Engineer: The target is a bacterial protein with an HxlR-type helix-turn-helix domain, a fold associated with DNA binding. The binder is a 66-residue minibinder.

Target sequence: MTRASGTLKGERVAVVCGMPVDIDNCPVRDVMDNIGGKWNSLMILSLADGPLRFSQLRRLIPDISQRMLTQTLRDLQRDGYLRRTVYPTQPPSVEYSLTDLGRSFLAVLRVFVDWSLENHQAIRQARAEYDDAQEADCRHRPVVSPRSWQSALQSA

Starting binder: QSLAERVIEALEASGNKEKADAFLDEYDYYAANNDDDDDGGGDGDDDDEIDEELAKKYAPEVLLPP

The two are predicted to dock like this:
Amino acid sequence: MTRASGTLKGERVAVVCGMPVDIDNCPVRDVMDNIGGKWNSLMILSLADGPLRFSQLRRLIPDISQRMLTQTLRDLQRDGYLRRTVYPTQPPSVEYSLTDLGRSFLAVLRVFVDWSLENHQAIRQARAEYDDAQEADCRHRPVVSPRSWQSALQSA
Amino acid sequence: QSLAERVIEALEASGNKEKADAFLDEYDYYAANNDDDDDGGGDGDDDDEIDEELAKKYAPEVLLPP
Repeated sequence: MTRASGTLKGERVAVVCGMPVDIDNCPVRDVMDNIGGKWNSLMILSLADGPLRFSQLRRLIPDISQRMLTQTLRDLQRDGYLRRTVYPTQPPSVEYSLTDLGRSFLAVLRVFVDWSLENHQAIRQARAEYDDAQEADCRHRPVVSPRSWQSALQSA
Repeated sequence: QSLAERVIEALEASGNKEKADAFLDEYDYYAANNDDDDDGGGDGDDDDEIDEELAKKYAPEVLLPP
């Protein structure tokens, strides 16, 4: 299907980081959906150290249901991030491993995880200060409203 | 709650974690062999037979009436 590479659908182009992108076929949005899926990024991270069996993946992600684990593995296999290998043992054994594409994406995910761990407290603090300011504005306007969170963010 | 989930719960409740893992790995092997089915139609009849055969092997008590 040739979409967006040689023909853009009129005025449905956005600029992302200086690049024109067809918003109906945006590669950034498509990949972000993989990260934002409830289990997808955890699955790729779980396979970082080598192949695992289905039951081993379930043990690493204990709140995933059997049905969701099957579906997530199938989706990631369909997108080319992982490979399912059947070995002719007795009984047969099945292992899941990252493809070259999956391993290259793992490098991106590690950066995202590191950023998230370092910055989530700042996000929580900003959210709380926003929520506090909205409540004060609705109920009563304080005469003096110090902005101490700015000092805390700079010293962190 | 699927039959597979009932088997897993029964095995884990009885302390048989290794058997639950074996069931899951064998179940996963058969799940991929169903790739010639349509996602929306006819699904489950052949899967139900495999599920019941595996349930008999690993935790037959889940097949008994309550």

What is the site like?

Analyst: It is rich in positive charge. The target's helices supply Arg58, Arg59, Arg67 and Arg74, along with Phe54, Ser55, Gln66 and Thr70. Its strands contribute Arg84, Val86, Val94 and Tyr96, and its loops Arg53, Ser65 and Pro92. All structures and outcomes here are computed rather than measured, with each change's effect inferred from how a model rates the predicted interface.

Engineer: The first trial makes E12A, D21N and D25I in the binder. Glu12 forms salt bridges with target Arg58 and Arg59, and Asp21 with Arg59. Asp25 pairs with Arg53 and hydrogen-bonds to Ser55 and the nearby backbone. What happens?

Analyst: The calculation strongly disfavors it and finds no reliable placement for the binder. Removing acids that face arginines probably costs electrostatic attraction, though their individual shares are unknown. The starting design remains the baseline, our best so far.

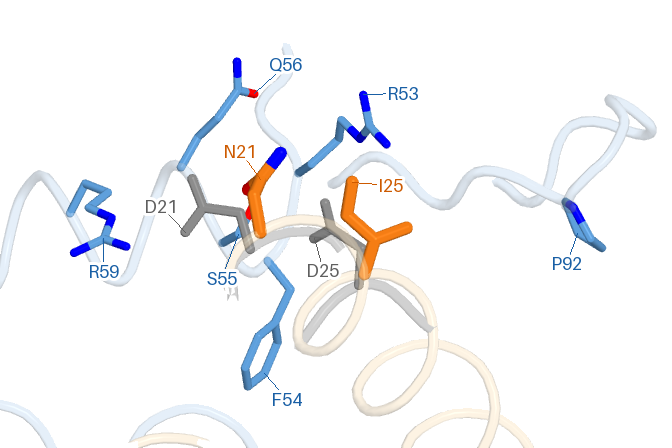
D25I and D21N overlaid on the earlier pose near target Arg53, Ser55 and Arg59, with old side chains gray, new ones orange and target residues blue. Throughout, dashed lines are the polar contacts of just the one model drawn; the discussion ignores those that don't recur across predictions.

Engineer: Next are I8E, D25W and Y29E. Ile8 grazes target Arg58 and Gln66, and Asp25 pairs with Arg53. Tyr29 lies against Val86, Pro92 and Val94, with a backbone hydrogen bond involving Arg84.

Analyst: This scores far below the baseline, with no dependable pose. Tryptophan cannot form Asp25's salt bridge, and glutamate probably suits Tyr29's nonpolar patch poorly.

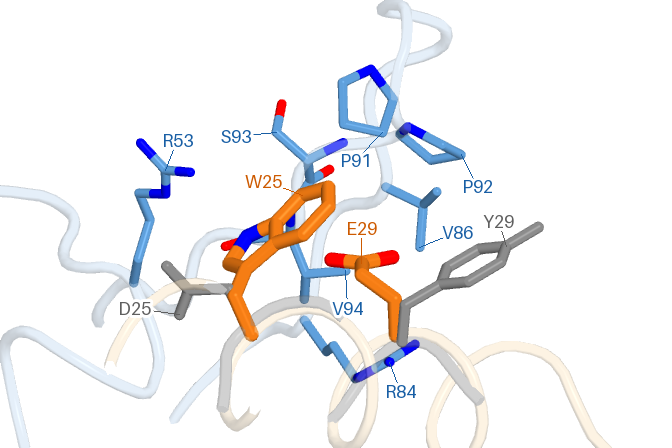
D25W and Y29E overlaid on the earlier pose near target Arg53, Val86, Pro92 and Val94.

Engineer: What about E12I, L24A and Y29G? Besides changing Glu12 and Tyr29, this alters Leu24, which nestles against target Phe54, Ser55, Arg58 and Gln66.

Analyst: It is expected to be a much weaker binder. The pose shifts, bringing binder Glu5 against Gln66. Ile12 only brushes Arg58, Ala24 keeps just Phe54, and Gly29 hardly reaches Arg84 and Val94. Lost packing and salt bridges probably both contribute.

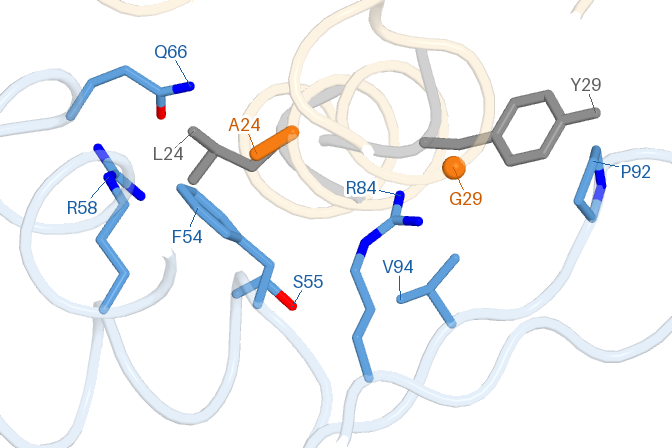
L24A and Y29G near target Phe54, Arg58, Arg84 and Val94.

Engineer: Now E12Q, D25W and Y29L, at the acids facing target Arg58, Arg59 and Arg53, and the ring resting on Pro92.

Analyst: Again the result is far below the baseline, and the placement is uncertain. Leucine keeps position 29 hydrophobic, but with two charges also gone, we cannot tell whether it could replace tyrosine.

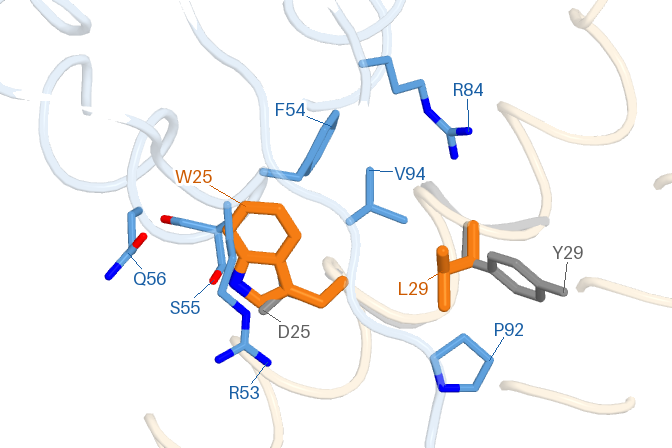
D25W and Y29L overlaid on the earlier pose near target Arg53, Ser55, Pro92 and Val94.

Engineer: Then E5Q, D25S and D28M. Glu5 skims target Ser65 and Arg67, and Asp25 bonds to Arg53 and Ser55. Asp28 contacts Phe54 and hydrogen-bonds to Tyr96, with a backbone bond involving Arg84.

Analyst: The combination is heavily disfavored, and no trustworthy pose emerges. Serine can hydrogen-bond but lacks aspartate's charge, which may matter beside Arg53. The other substitutions could also be responsible.

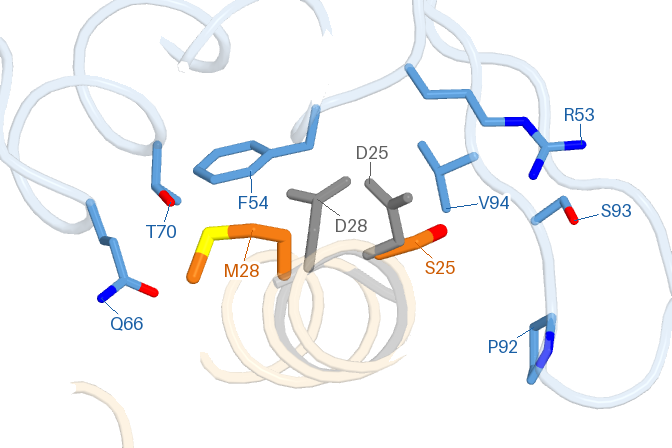
D28M and D25S with target Arg53, Phe54 and Val94.

Engineer: And E5Q, D25E and D28I, replacing the same residues beside target Ser65, Arg53 and Tyr96?

Analyst: That also scores far lower, without a settled pose. Glutamate retains the charge at 25, so aspartate's shorter reach may matter too. However, E5Q and D28I prevent a firm conclusion.

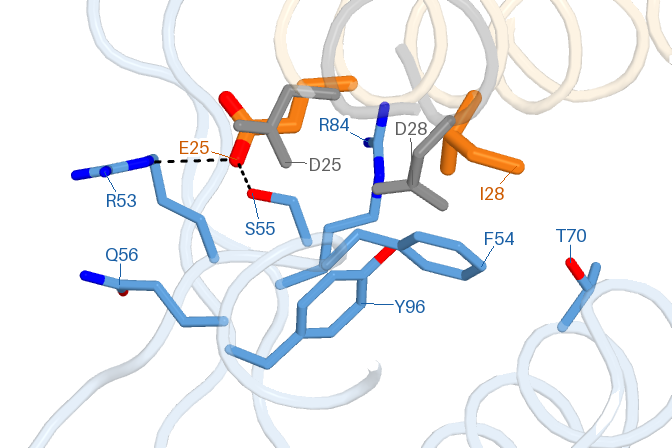
D25E and D28I with target Arg53, Phe54, Ser55 and Tyr96.

Engineer: Consider A4G, E5D and D51N. In the binder's first helix, Ala4 grazes target Gln66, and Glu5 grazes Ser65 and Arg67. Asp51, in the third helix, has no consistent partner.

Analyst: This is favored by the calculation and becomes the baseline. Asp5 hydrogen-bonds to the backbone of Gln66, Asn51 also bonds to Gln66, and Gly4 still only skims it. Binder Tyr27 gains contact with Phe54, while Leu24 loses Gln66. The new hydrogen bonds plausibly secure this edge, though no substitution earns the credit alone.

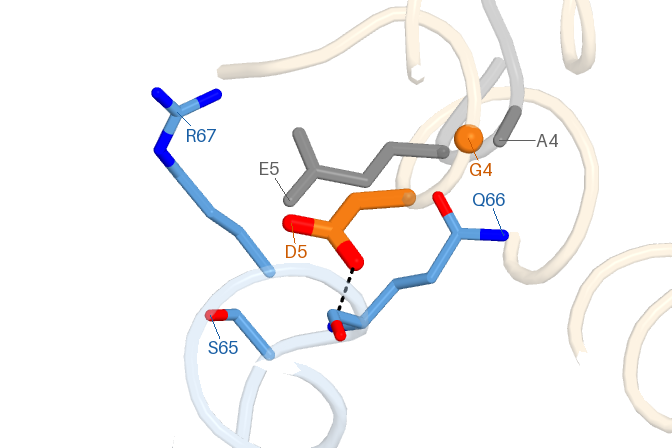
E5D and A4G beside target Ser65, Gln66 and Arg67.

Engineer: From there, G4N, Y27Q and D28N. Gly4 is just within reach of target Gln66, Tyr27 lies against Phe54 and Gln66, and Asp28 against Phe54 and Tyr96.

Analyst: The variant scores below the baseline. Asn4 adds little, and Asn28 keeps aspartate's hydrogen bonds but packs less against Tyr96. Gln27 bonds to Gln66 but leaves Phe54. Meanwhile, binder Asp5 and Asn51 lose their bonds to Gln66, and Leu24 loses Ser55. Giving up the ring may loosen this whole region.

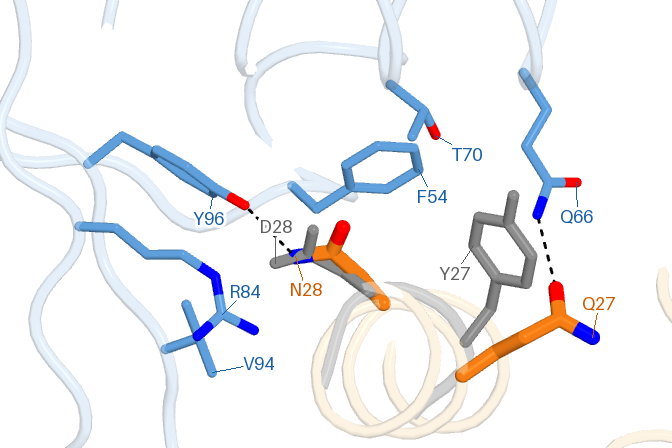
D28N and Y27Q near target Phe54, Gln66, Arg84 and Tyr96.

Engineer: How do S2E, Y27F and G41I fare? Ser2 and Gly41 are loop residues without steady partners, while Tyr27 meets target Phe54 and Gln66.

Analyst: The design is expected to be a stronger binder, and all three substitutions carry forward. Glu2 forms a salt bridge with Arg67, Phe27 adds Thr70 to the ring's contacts, and Ile41 stays clear. Binder Asp47 and Asp48 now pair with Arg74 and Arg67, respectively. Better charge pairing and a ring with no hydroxyl to accommodate could both help.

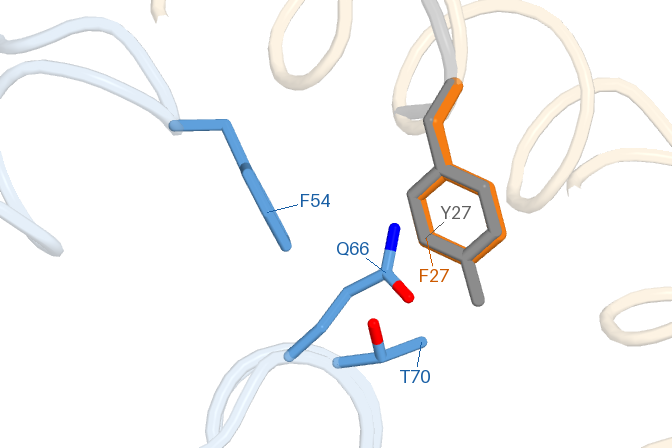
Y27F beside target Phe54, Gln66 and Thr70.

Engineer: Next come E2Q, L24I and Y29D. Glu2 pairs with target Arg67, Leu24 touches Phe54, Ser55 and Arg58, and Tyr29 covers Val86, Pro92 and Val94.

Analyst: They score far below the new baseline. Gln2 trades the salt bridge for a hydrogen bond, and Ile24 keeps leucine's partners. Asp29 pairs with Arg53 and bonds to Val94's backbone, but abandons the nonpolar packing. Binder Asn33 reaches Pro92 as Ala32 leaves Arg84. The new polar contacts may be poor compensation for the ring.

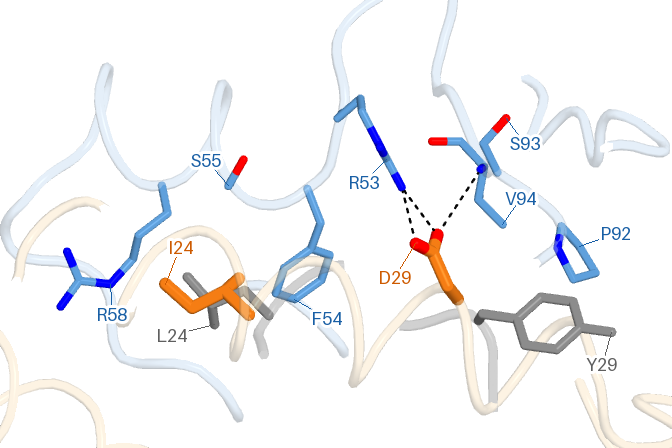
L24I and Y29D near target Arg53, Phe54, Arg58 and Val94.

Engineer: What of E18A, A22Q and D45E? These helical positions have no lasting contact with the target.

Analyst: The calculation is essentially indifferent, so the baseline stays. The replacements make no steady contacts either, which probably explains the tolerance.

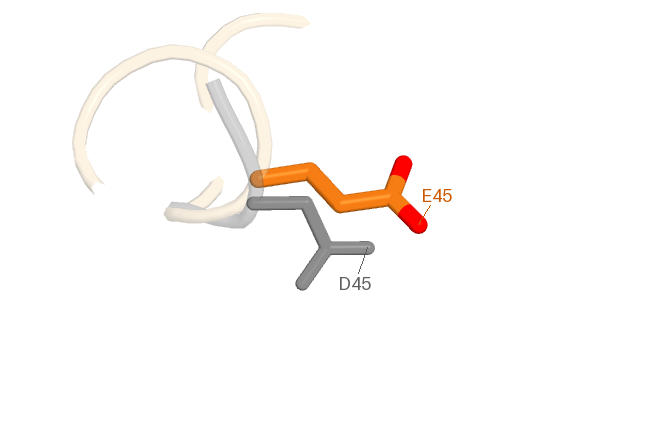
D45E, with no target residue close enough to be drawn.

Engineer: Now D5L, F23Q and L24Y. Asp5 touches target Ser65 and bonds to Gln66's backbone, Phe23 brushes Gln66, and Leu24 sits against Phe54, Ser55 and Arg58.

Analyst: Much weaker binding is predicted. The pose shifts, Leu5 meets target Pro62, and Gln23 has no partner. Tyr24 keeps leucine's neighbors and hydrogen-bonds to Arg58, but binder Glu2 loses Arg67 and Glu12 switches from Arg58 to Arg59. A poor fit at 24 or the lost bond at 5 could drive the movement.

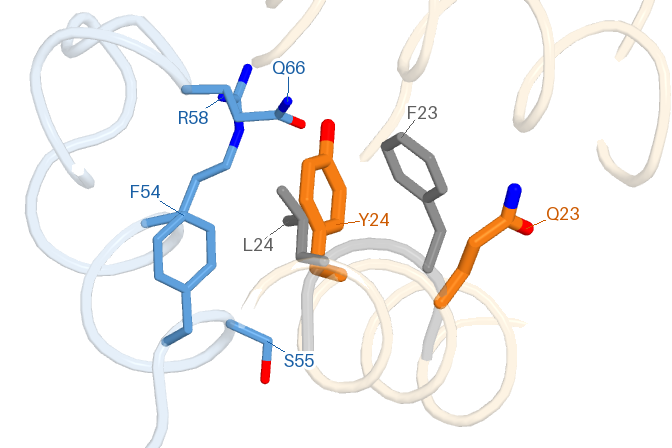
L24Y and F23Q near target Phe54, Ser55, Arg58 and Gln66.

Engineer: And A10F, G42A and G44D? Of the old residues, only Gly44 approaches the target, grazing Arg67.

Analyst: This scores level with the baseline and is not kept. Phe10 and Ala42 make no steady contact, while Asp44 forms a salt bridge with Arg67. Binder Glu2 and Asp48 already pair with that arginine, so another acid may add little.

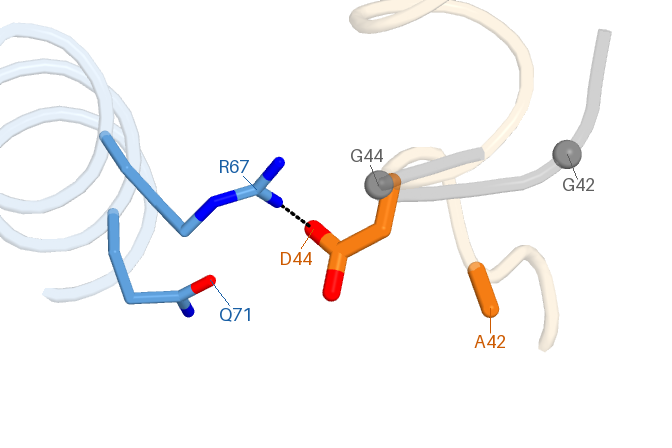
G44D and G42A near target Arg67 and Gln71.

Engineer: Take G4R, D21E and L24I. Gly4 skims target Gln66, Asp21 touches Ser55 and pairs with Arg59, and Leu24 meets Phe54, Ser55 and Arg58.

Analyst: These are strongly disfavored. Glu21 and Ile24 keep the same partners, but Arg4 edges up to Arg67. Binder Glu2 loses that arginine and Asp5 loses Ser65, although Glu26 reaches Pro91. Repulsion between the arginines is plausible. L24I also recurs from another poor variant, and its branching near the backbone may suit the helix less well.

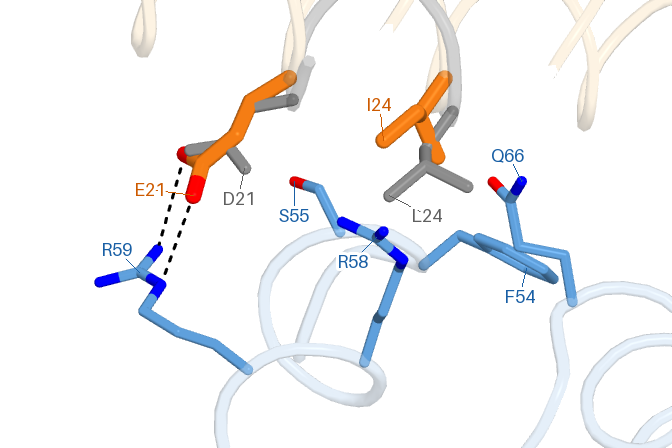
L24I and D21E near target Phe54, Ser55, Arg58 and Arg59.

Engineer: What about N16Q, D28M and G42A? Asn16 and Gly42 lack steady partners. Asp28 contacts target Phe54 and Tyr96, hydrogen-bonding with Tyr96 and Arg84.

Analyst: Predicted binding is about unchanged, and the baseline stands. Gln16 and Ala42 stay clear. Met28 loses the hydrogen bonds but lies against Phe54, Val94 and Tyr96. Binder Asp35 and Asp36 pair with Arg84, and Leu24 regains Gln66, perhaps offsetting the loss. This casts more suspicion on D25S or E5Q in the earlier D28M trial, although that baseline differed.

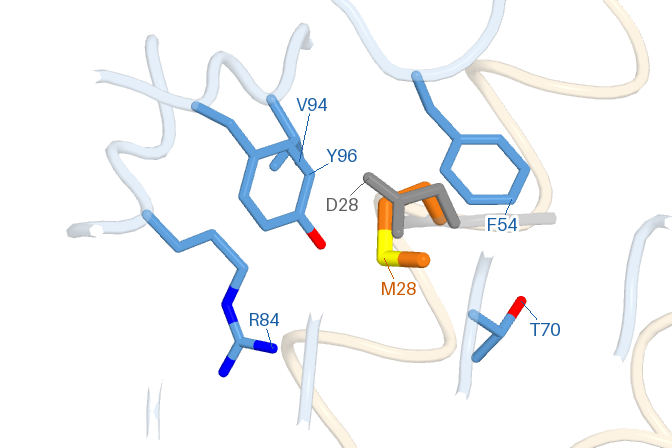
D28M among target Phe54, Arg84, Val94 and Tyr96.

Engineer: Suppose D28M and G42A come with G44D, changing the aspartate beside target Tyr96, a free loop glycine and the glycine near Arg67.

Analyst: That scores neither above nor below the baseline to any real extent, so it is set aside. Met28 repeats its packing, Ala42 touches Arg74, and Asp44 pairs with Arg67. The extra contacts bring no evident gain.

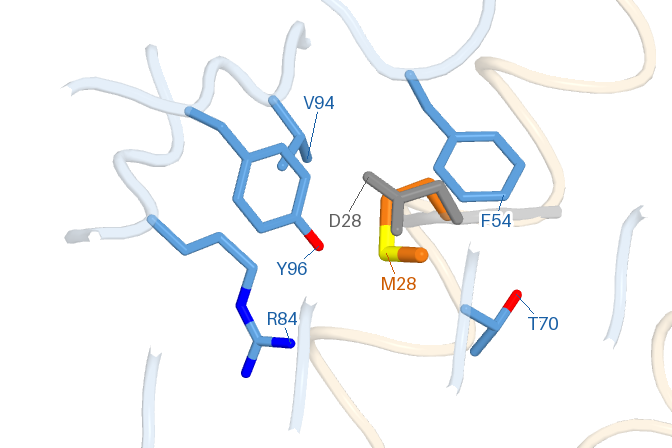
D28M beside target Phe54, Thr70, Val94 and Tyr96.

Engineer: Then E2D, I8Q and N34L. Glu2 pairs with target Arg67, Ile8 brushes Arg58, and Asn34 has no regular partner.

Analyst: The calculation shows no real preference, leaving the baseline in place. Asp2 keeps the salt bridge, and Leu34 stays clear. Gln8 hydrogen-bonds to Arg58 while binder Glu12 loses its bridge there, possibly an even exchange.

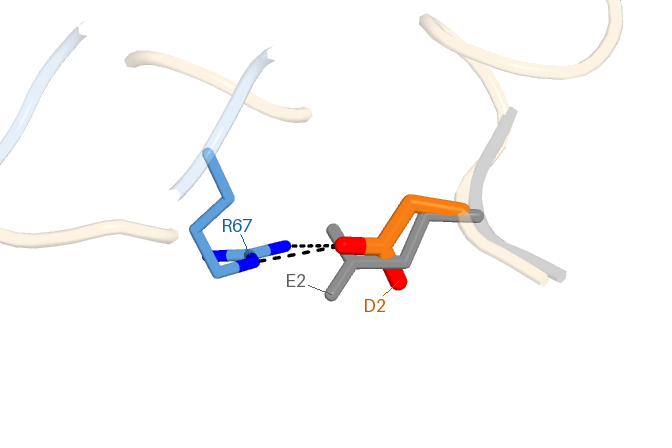
E2D beside target Arg67.

Engineer: And I8V, D28M and G44D? Ile8 and Gly44 lightly touch target Arg58 and Arg67, respectively, and Asp28 bonds to Tyr96.

Analyst: It scores about the same and is not adopted. Val8 still only grazes Arg58, Met28 meets Phe54, Val94 and Tyr96, and Asp44 pairs with Arg67. Binder Glu12 gains Arg59, and Asp35 and Asp36 gain Arg84. Once more, added salt bridges do not ensure a better prediction.

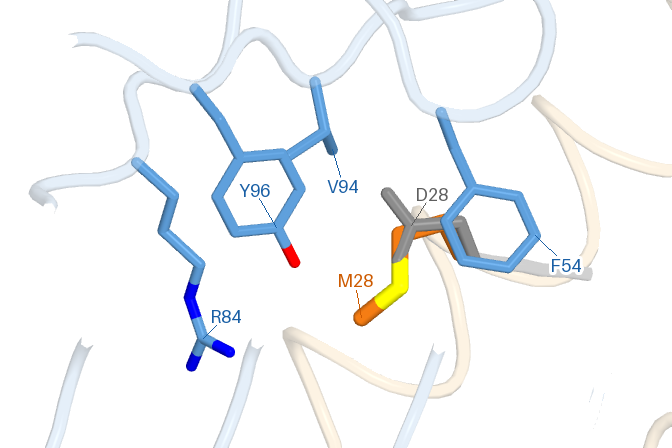
D28M near target Phe54, Arg84, Val94 and Tyr96.

Engineer: Which design comes out best overall?

Analyst: The one carrying A4G, E5D and D51N together with S2E, Y27F and G41I. It scores far above the start, and its interface is predicted with confidence.

Final binder: QELGDRVIEALEASGNKEKADAFLDEFDYYAANNDDDDDGIGDGDDDDEINEELAKKYAPEVLLPP

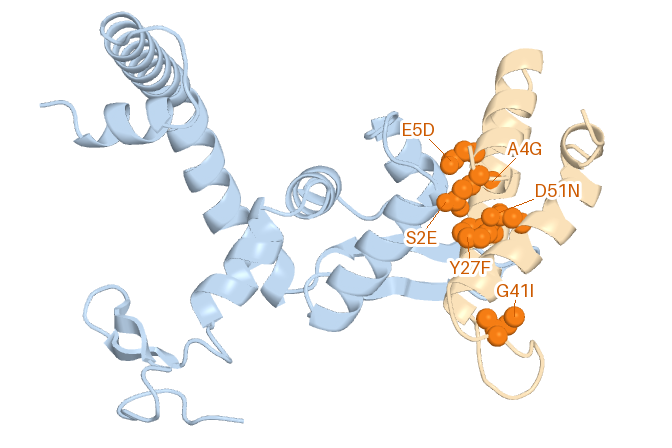
The whole final complex, with the target pale blue, the binder pale orange and side chains that differ from the start as orange spheres.

Engineer: So what does this target want from a binder?

Analyst: The predictions favor a hydrophobic core of contacts surrounded by well-placed acids. The binder's second helix carries the center, with Leu24 against target Phe54, Ser55 and Arg58, Phe27 against Phe54, Gln66 and Thr70, and Tyr29 over Val86, Pro92 and Val94. Asp25 supplies a short acid for Arg53 and Ser55. Position 28 accepts aspartate or methionine beside Tyr96.

Around that center, the favored pairings are binder Asp21 with target Arg59, Glu12 with Arg58, Asp47 with Arg74, and Asp48 and an acid at 2 with Arg67. Asp5 and Asn51 provide hydrogen bonds to Gln66.

The predictions argue against replacing Leu24, Asp25 or Tyr29, since every variant that does so scores far lower, even with a similar side chain. They also caution against losing the ring at 27 or placing a positive charge near Arg67, while extra acids there bring no clear benefit. Because the substitutions come in groups, these preferences remain inferences, and whether any design really binds is unknown.